# Side-chain replacements in a minibinder against a Bacteroidia coiled coil domain-containing protein

The target was a coiled coil domain-containing protein from Bacteroidia.

Target sequence: MKEKREDYQHKIESLLDDWRADIDNLRSKAKNATSEARVKYEEQIDNLELKLDEGKSKLKDLKESGEEAWDSIRDGADTIWDTMKATFREAREKFRDEDDN

Starting binder sequence: DDDDDERERRLMLAALEQMVRRALARFVKNPEDARLLRQLYEIAKDEIANADDGDGALRAFEEAQERLMRFAFILPFINFIDEALAREARRR

The two are predicted to dock like this:
């Protein structure tokens, strides 16, 4: 078994918490926009928040599921996460070097 | 000068666009999820374009990268959860 179920579950919960922080930050910035821009941004942010709420609900269902569901999810999620990190690193190195900050 | 600042913002936007394009090509296939990712990208474009100065634009760019990465991961992940739960329910 690669990782304990609890450790991986905590990793996913942390990512969803970071999403909530992202949503809160974006909504705070929208408050300072013009009234027309604020309406547009708030609608877009609402759509993203609905998806976050869906994700949190699905994770709750997964917590109550059996080991087979978890094994399938863990393998797929690790693959996506590793590939996304590599993709973002490649794009960042092409346009900006983090070490020069 | 202002031309250098504008060029840097264009490079940031190009980097974000490539990240989104790769995520749409590889992971975010569901049309509704693709629309959500594009909405997040449009917000990021506005944040970078409307930043007060170059340091603000860079900060907005770095924050947008992290948000895009998280969303590009979780959108297909939710679909995987649905598939796994449906498969388990069928076995019960």
């Amino acid at each position: 078994m690669k990782e304990k179920r609890e450790d991986y579950q905590h990793k996913i919960e942390s990512l969803l918490d970071d999403w909530r922080a992202d949503i809160d930050n974006l909504r705070s910035k929208a408050k300072n926009a013009t009234s027309e821009a604020r309406v547009k941004y708030e609608e877009q942010i609402d759509n993203l928040e609905l998806k976050l709420d869906e994700g949190k609900s699905k994770l709750k269902d997964l917590k109550e599921s059996g080991e087979e569901a978890w094994d399938s999810i863990r393998d797929g999620a690790d693959t996506i996460w590793d590939t996304m990190k590599a993709t973002f690193r490649e794009a960042r190195e092409k346009f900006r070097d983090e070490d020069d900050n | 000068d202002d031309d250098d600042d504008e060029r840097e913002r264009r490079l940031m936007l190009a980097a974000l666009e490539q990240m989104v394009r790769r995520a749409l090509a590889r992971f975010v296939k569901n049309p509704e999820d693709a629309r959500l990712l594009r909405q997040l990208y449009e917000i990021a474009k506005d944040e970078i374009a409307n930043a007060d100065d170059g340091d603000g634009a860079l900060r907005a760019f770095e924050e947008a990268q992290e948000r895009l990465m998280r969303f590009a991961f979780i959108l297909p992940f939710i679909n995987f959860i649905d598939e796994a739960l449906a498969r388990e329910a069928r076995r019960r």

All structures and binding effects described here were computed rather than measured.

## 1. L75→V + R91→E

The L75→V + R91→E variant was predicted to bind about as well as the starting design, which remained the current lead. The shorter valine no longer reached target K51, and reversing the charge at binder position 91 removed a salt bridge to target E68. Both contacts seemed dispensable, although binder F71 may have compensated by meeting target K51.

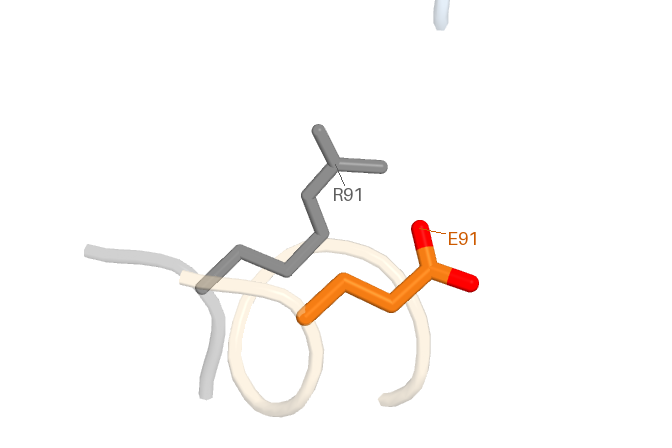
R91→E, with no target residue near enough to draw; close-ups show old side chains in gray, new ones in orange and target residues in blue. Throughout, dashed lines are the polar contacts of just the one model drawn; only those that persist from model to model count as bonds in the text.

## 2. R22→L + E47→D

After R22→L + E47→D, predicted affinity was essentially unchanged, and neither replacement was kept. In the first helix, leucine preserved the contact with target T87 but gave up the salt bridge to target E90. In the second, aspartate still paired with target K29.

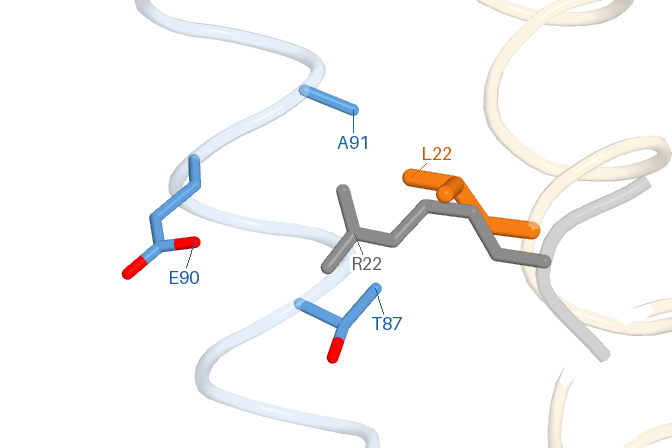
R22→L beside target T87, E90 and A91.

## 3. E47→Q + F80→L

E47→Q + F80→L yielded a binder predicted to grip the target more firmly, and it became the current lead. Glutamine lost the salt bridge to target K29, only grazing that residue and target L26. In the third helix, L80 retained target G76 and I80 and added A77, suggesting that leucine suited this surface of small and aliphatic residues. Binder R67 also gained polar bonds to target D22 and N25, and neither replacement could be credited alone.

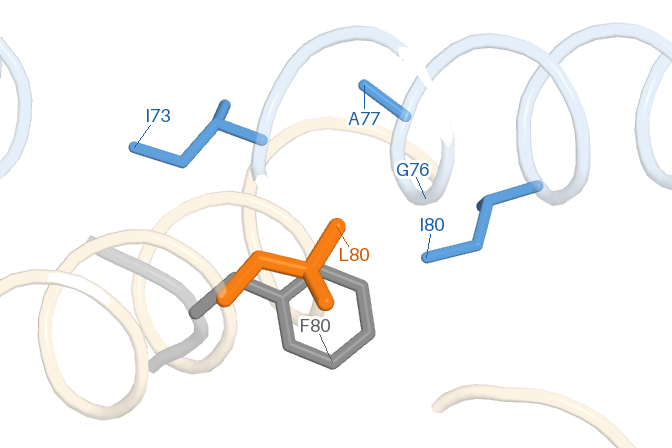
F80→L with target I73, G76, A77 and I80.

## 4. L68→K

In the L68→K variant, modelled recognition of the target was poorer, so leucine stayed. It had rested against target F88, whereas lysine found no stable partner, and neighbouring binder R67 lost its new polar bonds. A charged side chain was probably a poor match for the aromatic ring.

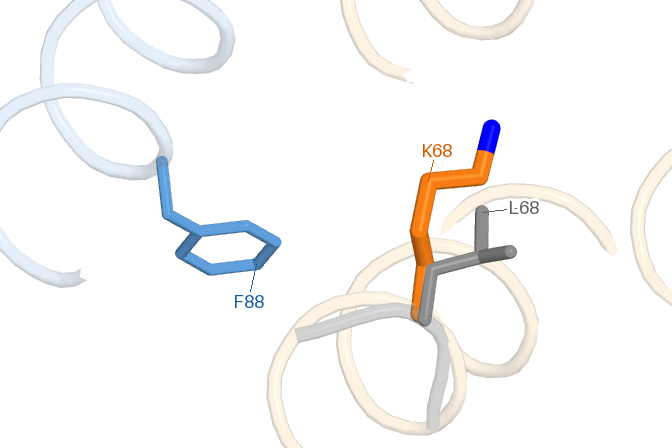
L68→K near target F88.

## 5. Q18→E

Carrying Q18→E, the modelled complex appeared more stable, and this variant became the current lead. Glutamine in the first helix had only brushed target A91, while glutamate lay against both A91 and F95. As the two side chains are similar in size, the negative charge may have helped seat the residue on this lysine- and arginine-bearing stretch of the target.

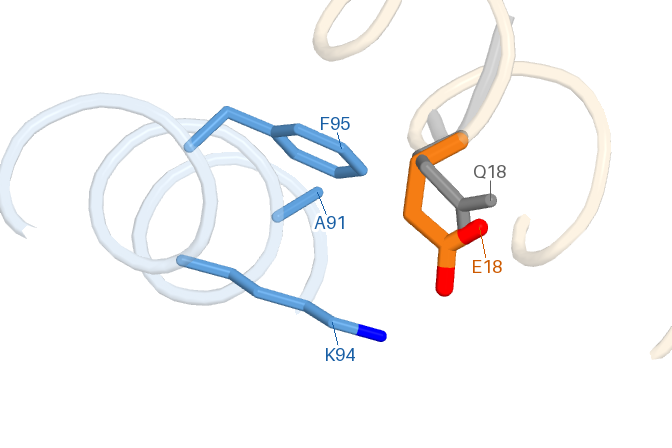
Q18→E with target A91, K94 and F95.

## 6. E18→A + L40→Y

Introduced into the current lead, E18→A + L40→Y produced a predicted loss in binding and was discarded. Alanine was too short to reach target A91 and F95, while the bulkier tyrosine in the second helix exchanged target L48 for L26. Binder F61 and E62 also lost target R92. Either replacement could have been responsible.

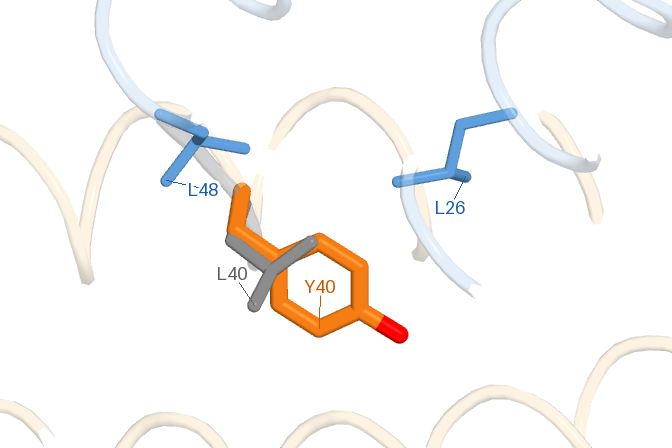
L40→Y with target L26 and L48.

## 7. L36→H + D46→F

The L36→H + D46→F variant was expected to bind less tightly than the current lead and was not retained. Both sites lay in the second helix. Histidine kept target N47 but lost K51, and phenylalanine stayed against target Y41 but could not form the aspartate's hydrogen bond. Their separate costs remained unresolved.

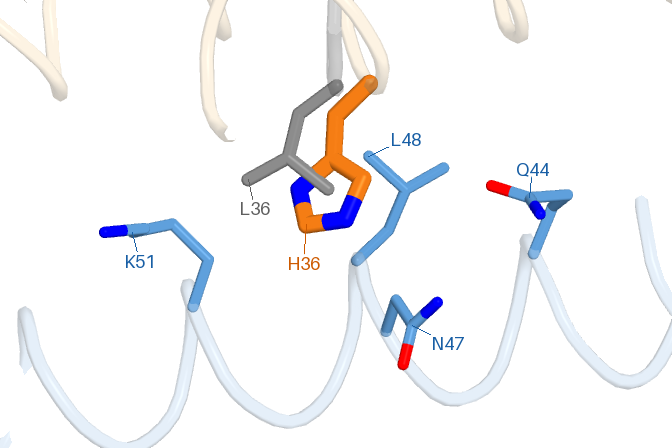
L36→H among target Q44, N47, L48 and K51.

## 8. R67→K + M69→F

After R67→K + M69→F, predicted affinity was higher, and the pair entered the current lead. Lysine kept the hydrogen bond to target N25 and remained near the like-charged K29, but gave up the salt bridge to D22. Phenylalanine met the same target residues as methionine: W81, M84, K85 and F88. A rigid ring may have filled this aromatic-rich site better, although its contribution was not isolated.

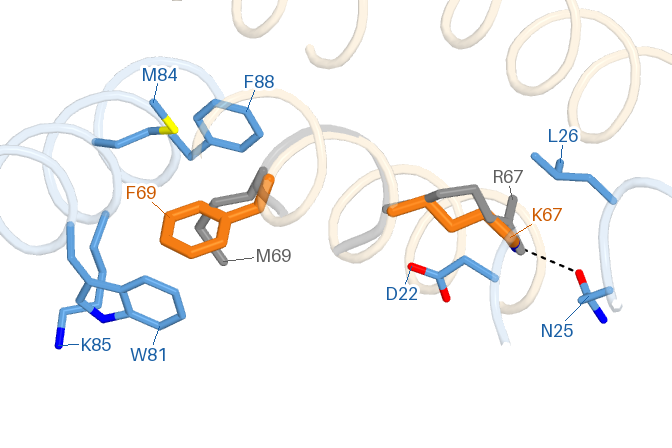
R67→K + M69→F with target D22, N25, L26, W81, M84, K85 and F88.

## 9. L36→A

L36→A yielded a binder predicted to hold the target far less firmly, and leucine was retained. Alanine touched target L48 instead of N47 and K51, while binder L40 lost target L48 and binder I43 shifted from target I45 to L26. Together with the histidine variant, this suggested that leucine's size and aliphatic shape helped position the second helix.

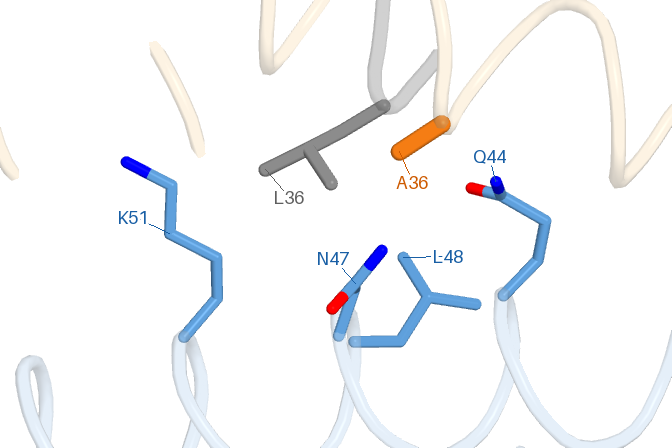
L36→A among target Q44, N47, L48 and K51.

## 10. R7→E + A84→Q

In the R7→E + A84→Q variant, predicted recognition was intact but no better, leaving the current lead unchanged. The charge reversal near the binder's N-terminus removed a salt bridge to target D99. Glutamine, like alanine, contacted target A69 and I73, so position 84 apparently had room for a longer, polar residue.

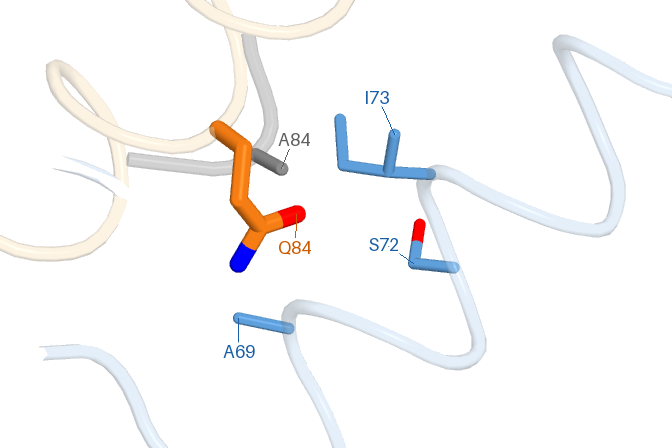
A84→Q with target A69, S72 and I73.

## 11. F61→I

Carrying F61→I, the modelled complex appeared less stable, and the replacement was dropped. Phenylalanine had lain against target R92, which isoleucine did not steadily reach. Binder A15 and M19 also lost target F95 and A91, respectively. An aromatic face can associate favourably with arginine, and here it may also have supported the first helix.

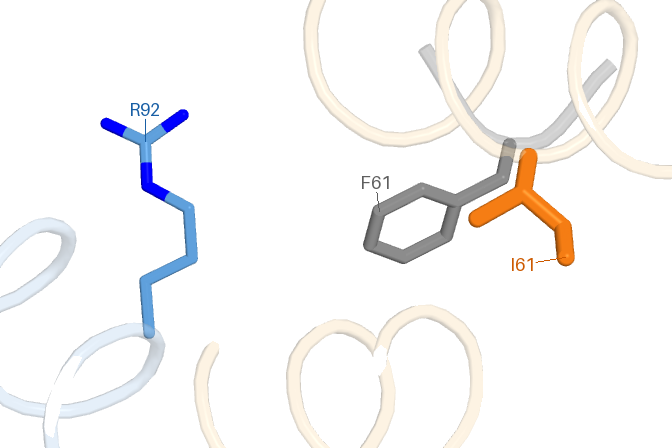
F61→I near target R92.

## 12. R22→L + Q65→E

Introduced into the current lead, R22→L + Q65→E produced no net change in predicted binding and was not adopted. Leucine again sacrificed the salt bridge to target E90, but also removed a positive charge near target K94. Glutamate converted a hydrogen bond with target R92 into a salt bridge and touched F88. Binder E62 lost its own bridge to that arginine, so the charge pairing merely changed hands.

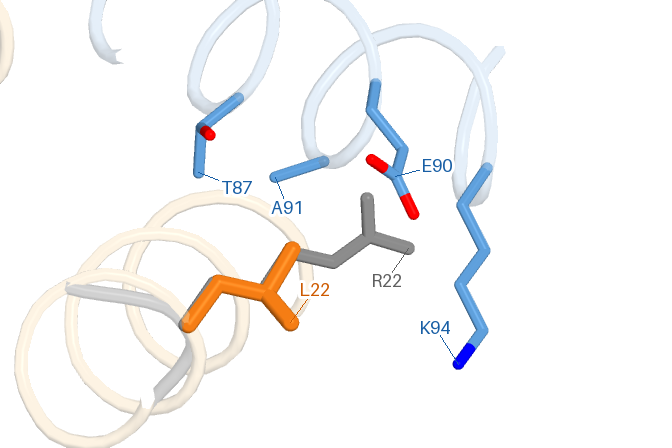
R22→L with target T87, E90, A91 and K94.

## 13. P76→A

The P76→A variant was predicted to bind about as well as the current lead, so proline remained. Both residues contacted target I80. Alanine usually favours a helix more than proline does, but brought no evident advantage within the third helix; a small nonpolar side chain seemed sufficient.

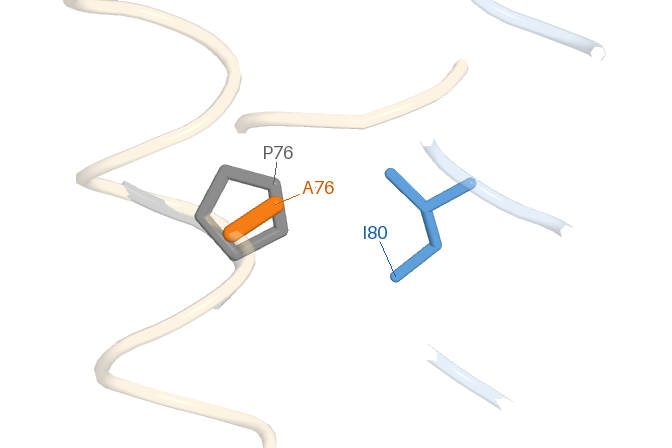
P76→A beside target I80.

## 14. A15→Y

After A15→Y, computed affinity was lower, and alanine was kept. Tyrosine preserved the contact with target F95 and extended to A91 and R92, but binder M19 lost those same two partners. The large ring probably displaced a useful neighbour.

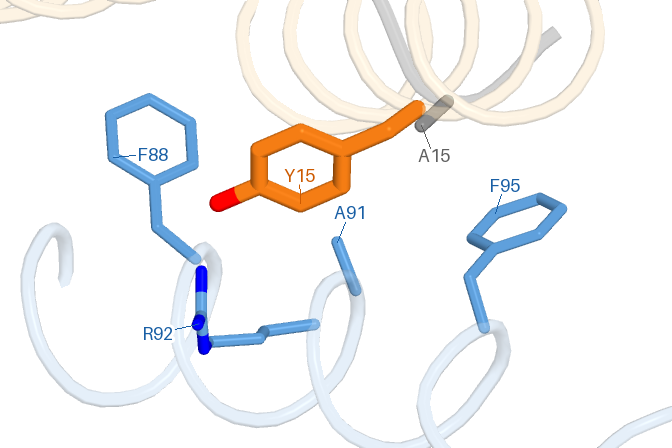
A15→Y with target F88, A91, R92 and F95.

## 15. M19→E + R22→N

M19→E + R22→N yielded a binder with a weaker predicted grip, and the pair was rejected. Glutamate kept target F88 but lost A91 and R92, while asparagine retained only target T87. Because leucine variants had tolerated losing the salt bridge to target E90, reduced nonpolar coverage was the likelier explanation, though either site could have contributed.

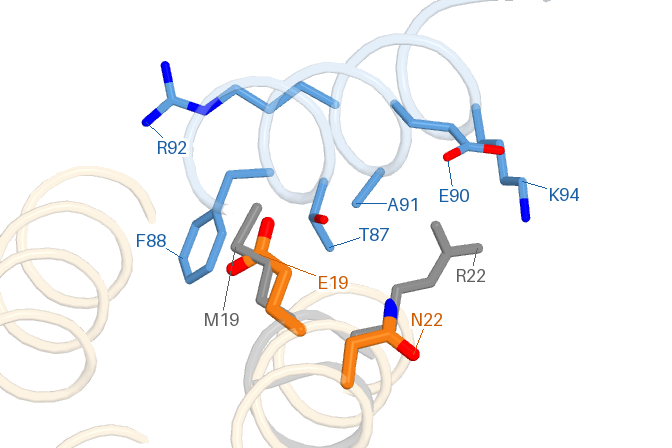
M19→E + R22→N with target T87, F88, E90, A91, R92 and K94.

## 16. R26→N + R70→A

In the R26→N + R70→A variant, predicted recognition was far poorer, and the current lead stood. Asparagine lost the hydrogen bond and all steady contact with target T87. Alanine kept target L15 but lost D18 and the salt bridge to D22, and binder K67 no longer hydrogen-bonded to target N25. At least one arginine appeared important, plausibly R70, which faced an acidic patch.

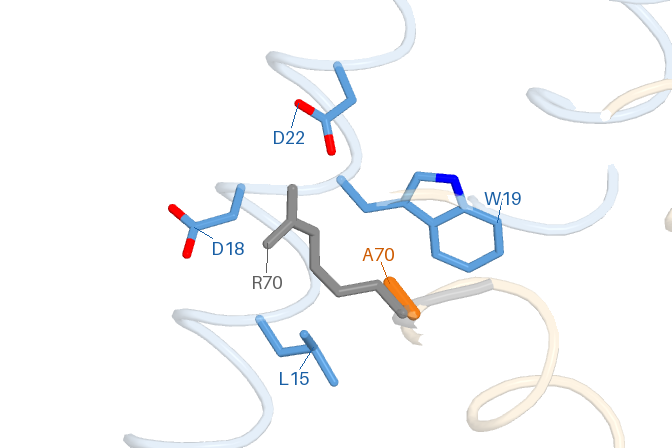
R70→A with target L15, D18, W19 and D22.

## What the predictions favoured

The best design carried Q18→E + E47→Q + R67→K + M69→F + F80→L and was predicted to bind far better than the starting design, with a confidently modelled interface.

Final binder sequence: DDDDDERERRLMLAALEEMVRRALARFVKNPEDARLLRQLYEIAKDQIANADDGDGALRAFEEAQEKLFRFAFILPFINLIDEALAREARRR

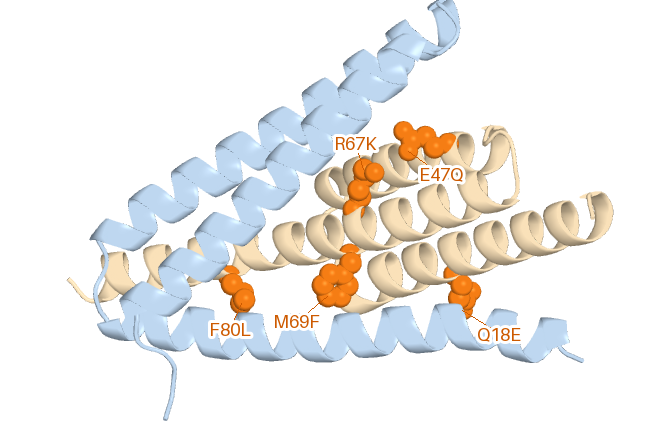
The whole final complex, with the target in pale blue, the binder in pale orange and side chains differing from the start as orange spheres.

The predictions favoured a largely nonpolar third helix, with binder L68 against target F88, F69 at target W81, M84 and F88, and L80 over target G76 and A77. Binder F71, F73, I74, F77 and I81 completed this surface but were never varied. Single replacements most clearly supported leucine at binder positions 36 and 68, an aromatic ring at 61, a small residue at 15 and glutamate at 18, which paired with target K94 in the final model. Paired replacements argued more tentatively for keeping binder M19, L40, D46, R26 and R70.

Binder positions 7, 75, 76, 84 and 91 tolerated the changes tried, as did position 22 with leucine. The changes to avoid, according to the predictions, were shrinking binder L36, placing a charge at 68, removing the ring at 61, crowding position 15 and shortening R26 and R70 together.